# Reading a minibinder interface on ribosomal protein uL1

One arginine stands out at this site on large ribosomal subunit protein uL1 from Actinomycetota: it sits on a strand, while the other contact residues belong to helices and loops. The binder is a helical miniprotein of 82 residues. All structures and outcomes here are model predictions, with no experimental test behind them.

Target sequence: MANGKRYDNAVKAFDREATFAPNEAVAMSKQLATAKFDETIELVCRLGVDPRKAEEMVRGTVALPSGTGRNVRVAVFAQGEAALQAKEAGADLVGDSDLADEVEKGNFNFDIAIATPEMMPVVGKLGRALGPRGLMPNPKTGTVTDNVAKAVQEFKGGMVEYRTDKFGNVHVPIGKASFDEEALLANFETVIEELQRVKPSGSKGKYLKKVVVSSTMGPGVKVDENTL

Starting binder: MNEELKKQIENFDADQIYYMAIFFLDIDDEKELEKYAKYFESEITEVLLKTFKKKKDIFEEYKDLIEVGIERLEKLREIQKR

That arginine is the target's R59. Binder helix 2 runs from near the target's R128 to R59, helix 3 lies by the target's P117, and helix 5 meets the target loop around A54. Each round makes replacements in the best binder so far, the parent, and is judged against it.

## Binder helices 5 and 3

Round 1 tries E71D, which in terms of predicted binding is a step backward from the parent. Neither side chain makes a lasting target contact from this spot in helix 5, so the interface doesn't explain it. Aspartate's lower helix propensity may matter.

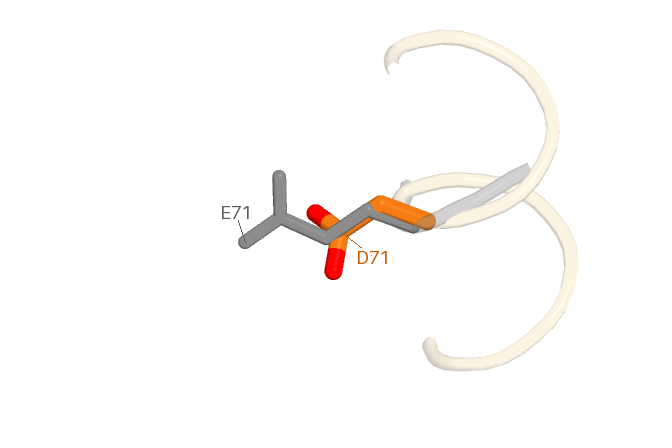
E71D, with no target residue close enough to draw; close-ups show old side chains in gray, new ones in orange and target residues in blue. The close-ups each come from a single predicted structure, whose polar contacts are dashed; some don't hold up in repeat predictions, and the text doesn't count them.

Round 2 makes D64E, and binding-wise the variant is predicted to be impaired. D64, in helix 5, hydrogen-bonds to the backbone of the target's A54. The longer glutamate loses that bond and stays near the target's negative E55, plausibly keeping the repulsion without the compensation.

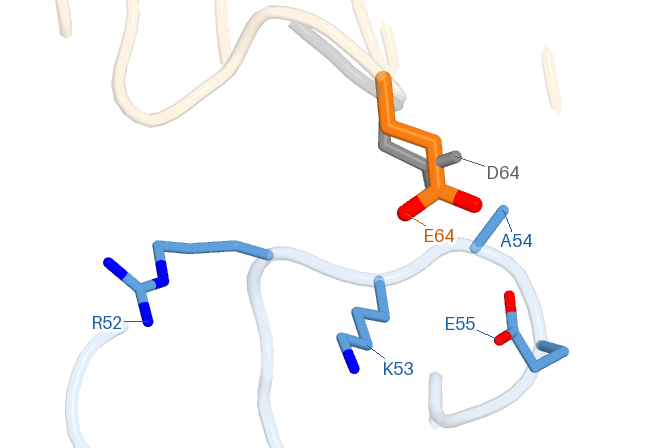
D64E beside the target's R52, K53, A54 and E55.

Round 3 combines Y39K with D64E, which is thought to leave the binder better able to bind the target. In helix 3, lysine keeps tyrosine's contact with the target's P117 and E118, and turns a hydrogen bond to D146 into a salt bridge. E64 now touches the target's K53. Since D64E alone loses ground, the gain probably comes from putting a positive charge in this acidic patch. Both replacements enter the parent.

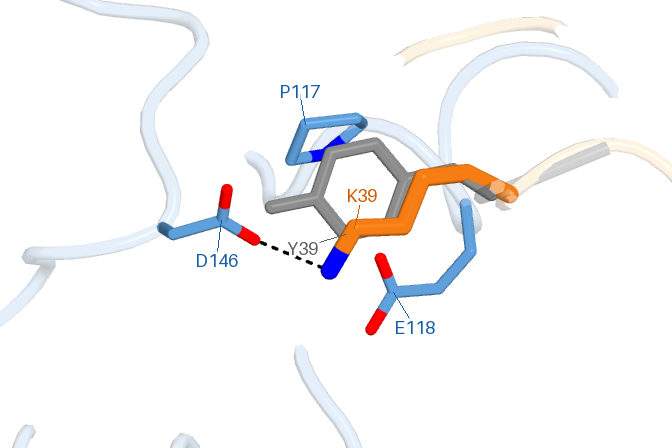
Y39K with the target's P117, E118 and D146.

Round 4 is K81N, and if I had to sum up the prediction in a word, it'd be neutral. This end of helix 5 has no persistent target contact with either residue. Elsewhere, binder K35 pairs with D146 and binder L65 reaches M57, without net benefit, so the parent stays.

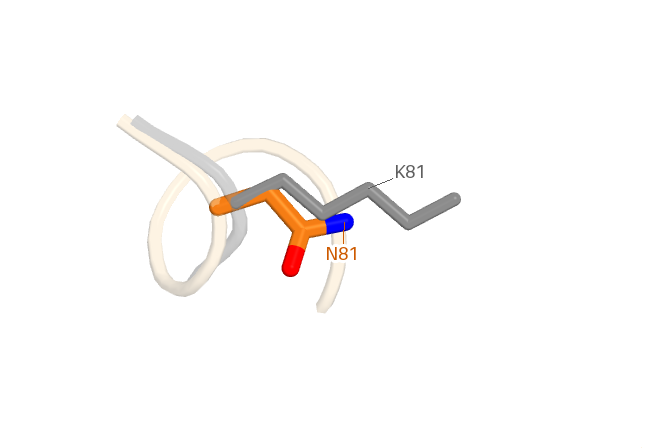
K81N, with no target residue near enough to show.

## Binder helix 2 and its flanking loops

Round 5 pairs M20I with D26E, a large step backward in predicted binding. In the parent, M20 rests against the target's M120 and G124, while D26 forms a salt bridge with R59 and a hydrogen bond with N138. The variant has no reliable docked structure. Branching at 20 or extra length at 26 could spoil the fit, but I can't separate them.

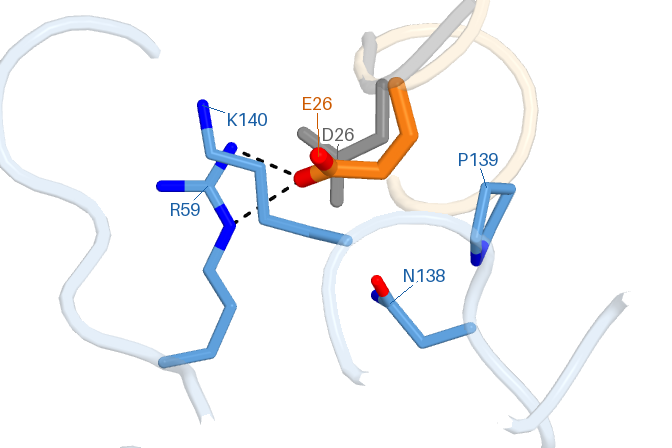
D26E among the target's R59, N138, P139 and K140.

Round 6 brings F12S and L25Y, and modelled binding is severely impaired. The parent's loop residue F12 covers the target's G124 and K125, and L25 lies against A54 and M57. Serine removes a hydrophobic ring and tyrosine adds bulk. Either might be responsible, as the variant cannot be placed with confidence.

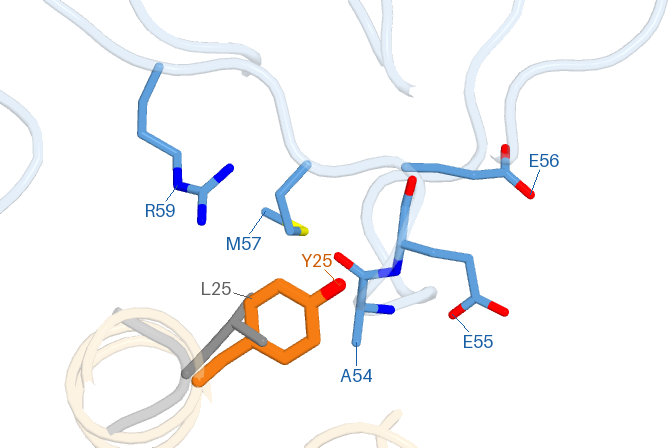
L25Y, laid onto the earlier design's pose, near the target's A54, E55, M57 and R59.

Round 7, M20W with Y36F, is expected to leave the binder far less able to bind. Tryptophan may be too large where M20 meets the target's M120 and G124. Phenylalanine removes the hydroxyl from Y36, which sits against the target's P117 and V144. With no trustworthy model of the complex, neither can be singled out.

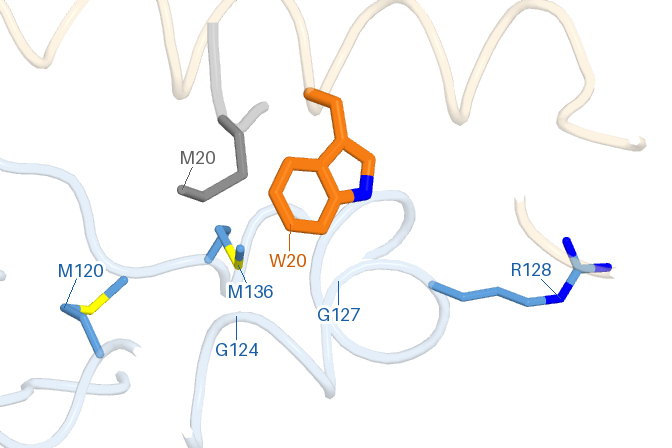
M20W near the target's M120, G124, G127 and M136.

Round 8 tries I27V, and the one-word forecast is worse. Both residues only graze the target's P139 from the loop after helix 2. Binder K35 gains a salt bridge to D146 while binder E64 loses K53, which offers no clear explanation.

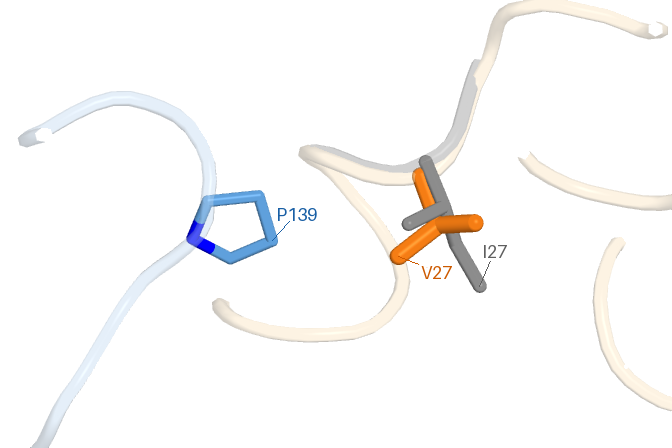
I27V next to the target's P139.

Round 9 makes D26V, which in terms of predicted binding falls far behind the parent. Valine still touches the target's N138, P139 and K140, but cannot form the R59 salt bridge or the N138 hydrogen bond. Binder D15 also loses its packing against R128. This single replacement suggests that nonpolar contact is a poor substitute for the carboxylate.

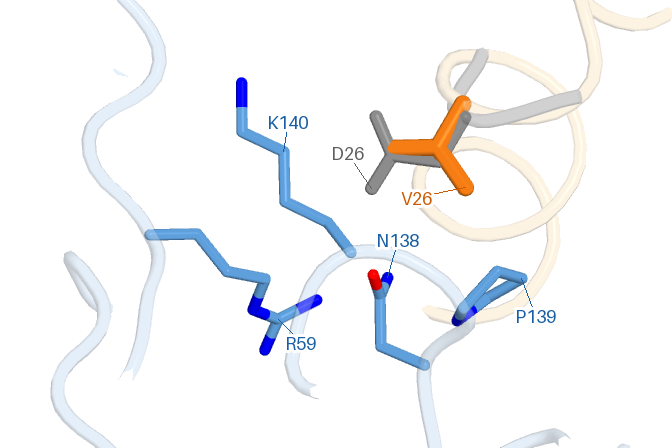
D26V facing the target's R59, N138, P139 and K140.

## The binder's contacts from K125 across to the R52 loop

Round 10 combines Y19Q and Y62F, and binding is predicted to be impaired. Glutamine still meets the target's G127, G131 and M136, but loses tyrosine's hydrogen bond to the G131 backbone. Loop residue 62 stays against the target's R52. The lost bond and ring at 19 are my suspects, though neither replacement is tested alone.

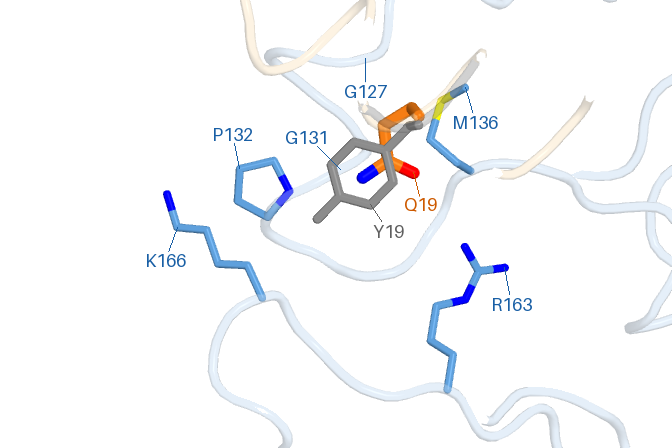
Y19Q with the target's G127, G131 and M136.

Round 11, I22L, is thought to leave the binder less able to bind. Both isomers contact the target's M57 from helix 2. Binder L65 gains M57 and binder E64 loses K53, so side-chain shape may subtly alter the seating, but the contacts don't settle it.

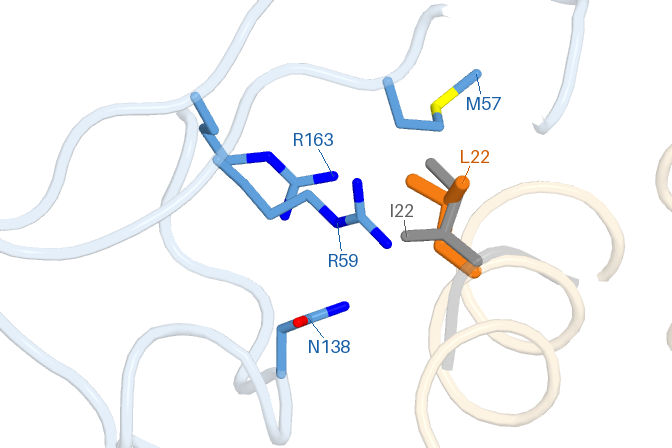
I22L near the target's M57, R59 and N138.

Round 12 is Q16M, and the predicted effect, in a word, is neutral. Glutamine hydrogen-bonds to the target's K125 backbone and touches K125 and G127. Methionine gives up the bond and lies against G124 and K125, while binder Q8 also settles against K125. Packing may offset the lost bond. The parent keeps Q16.

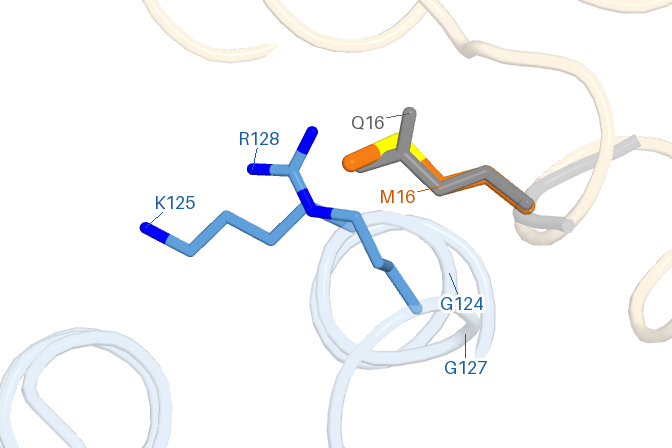
Q16M alongside the target's G124, K125 and G127.

## The binder between R59 and R128

Round 13 tries D26P, a step backward in computed binding. Proline keeps the target's P139 and K140 but loses the side-chain bonds to R59 and N138. Binder I22 gains a backbone hydrogen bond to N138, which might explain why the penalty is milder than valine's.

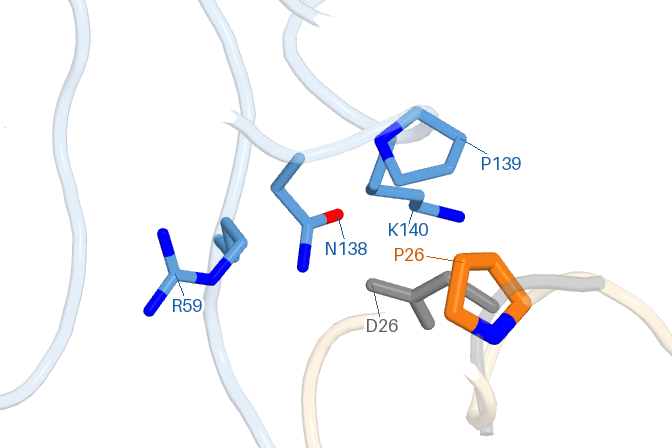
D26P by the target's R59, N138, P139 and K140.

Round 14 joins Y19R to F23I, and binding-wise the variant is predicted to be badly impaired. Helix 2 loses the ring over the target's G127, G131 and M136, along with the ring against M120, P139 and V144. No dependable binding mode emerges. Arginine may suit this largely nonpolar surface poorly, but the pair hides each replacement's share.

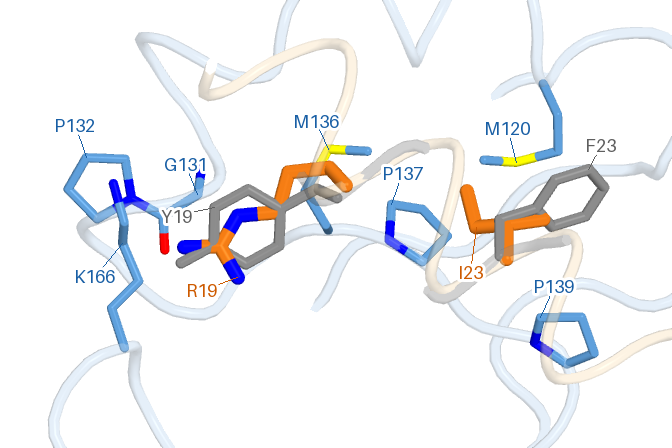
Y19R and F23I near the target's M120, G131, M136 and P139.

Round 15, D15E, is expected to leave the binder about as able to bind as the parent. Either acid lies against the target's R128 and forms a salt bridge with K166, whose flexibility probably absorbs the extra length. Binder Y62 adds a hydrogen bond to K166, with no overall gain, and D15 stays.

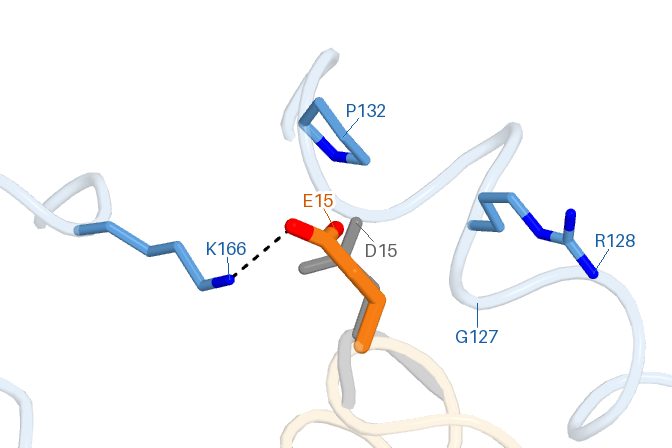
D15E with the target's R128 and K166.

Round 16 makes D26L and K35R, and I'd sum up the prediction as much worse. Leucine touches the target's R59 and N138 but cannot bond to their polar groups. Residue 35 only skims the target's D146 either way, and binder E64 loses K53. Given the valine result, the missing carboxylate is the likelier cause.

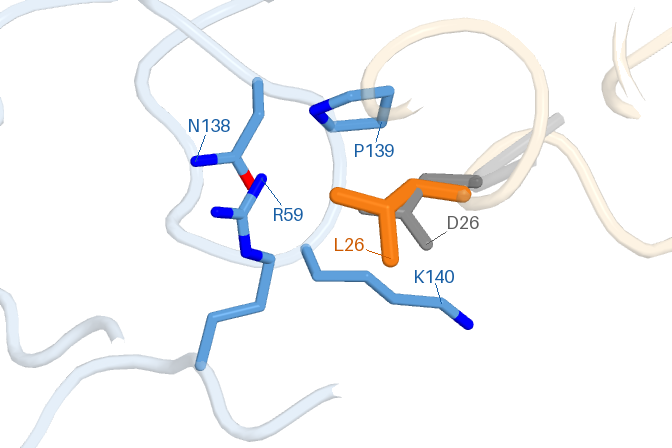
D26L against the target's R59, N138, P139 and K140.

## The binder around P117, P121 and P139

Round 17 tries F40W, which in terms of predicted binding is an improvement over the parent. In the loop after helix 3, tryptophan keeps phenylalanine's contact with the target's P121 and adds a hydrogen bond to the P117 backbone. Its indole NH is a donor that phenylalanine lacks, which likely explains the gain. Binder Y19 also gains K166 and L65 gains M57, while Y36 loses V144. W40 joins the parent.

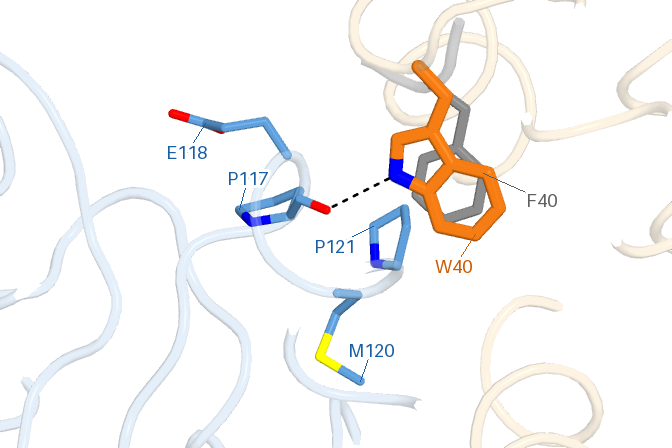
F40W with the target's P117, E118, M120 and P121.

Round 18 pairs Q8N with F23I, and modelled binding is impaired. Asparagine in helix 1 rests on the target's K125, which glutamine only brushes. Isoleucine keeps M120 and P139 and adds M136, while binder L65 loses M57 and binder E4 nears the target's like-charged D101. A flat ring may fit better at 23, though F23I is never isolated. This variant does dock, hinting that Y19R contributes to round 14's result, albeit in a different parent.

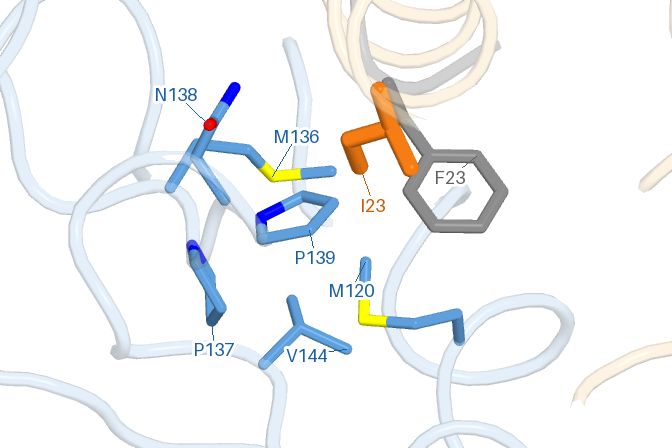
F23I among the target's M120, M136 and P139.

## The whole interface

The best design comes from round 17 and carries Y39K, F40W and D64E. It is predicted to bind far better than the start, with a confidently modelled interface.

Final binder: MNEELKKQIENFDADQIYYMAIFFLDIDDEKELEKYAKKWESEITEVLLKTFKKKKDIFEEYKELIEVGIERLEKLREIQKR

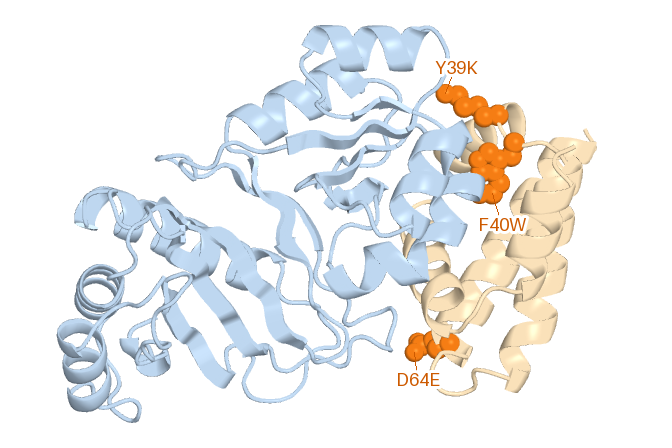
The final complex, with the target pale blue, the binder pale orange and side chains that differ from the start as orange spheres.

The predictions favor aspartate at binder position 26, bonded to the target's R59 and N138. They favor lysine at 39, which in the final model pairs with both E118 and D146, and tryptophan at 40, which covers P121 and bonds to the P117 backbone.

Along helix 2, they favor keeping isoleucine at 22 against M57, and I27 just beyond. The case for binder Y19, M20, F23, L25 and nearby F12 is less direct, since it rests on paired replacements. Position 15 accepts either acid, and 16 accepts glutamine or methionine.

The models argue against nonpolar residues at 26 and against swapping several hydrophobic contact residues at once. They also disfavor D64E on its own, even though it travels with the best design.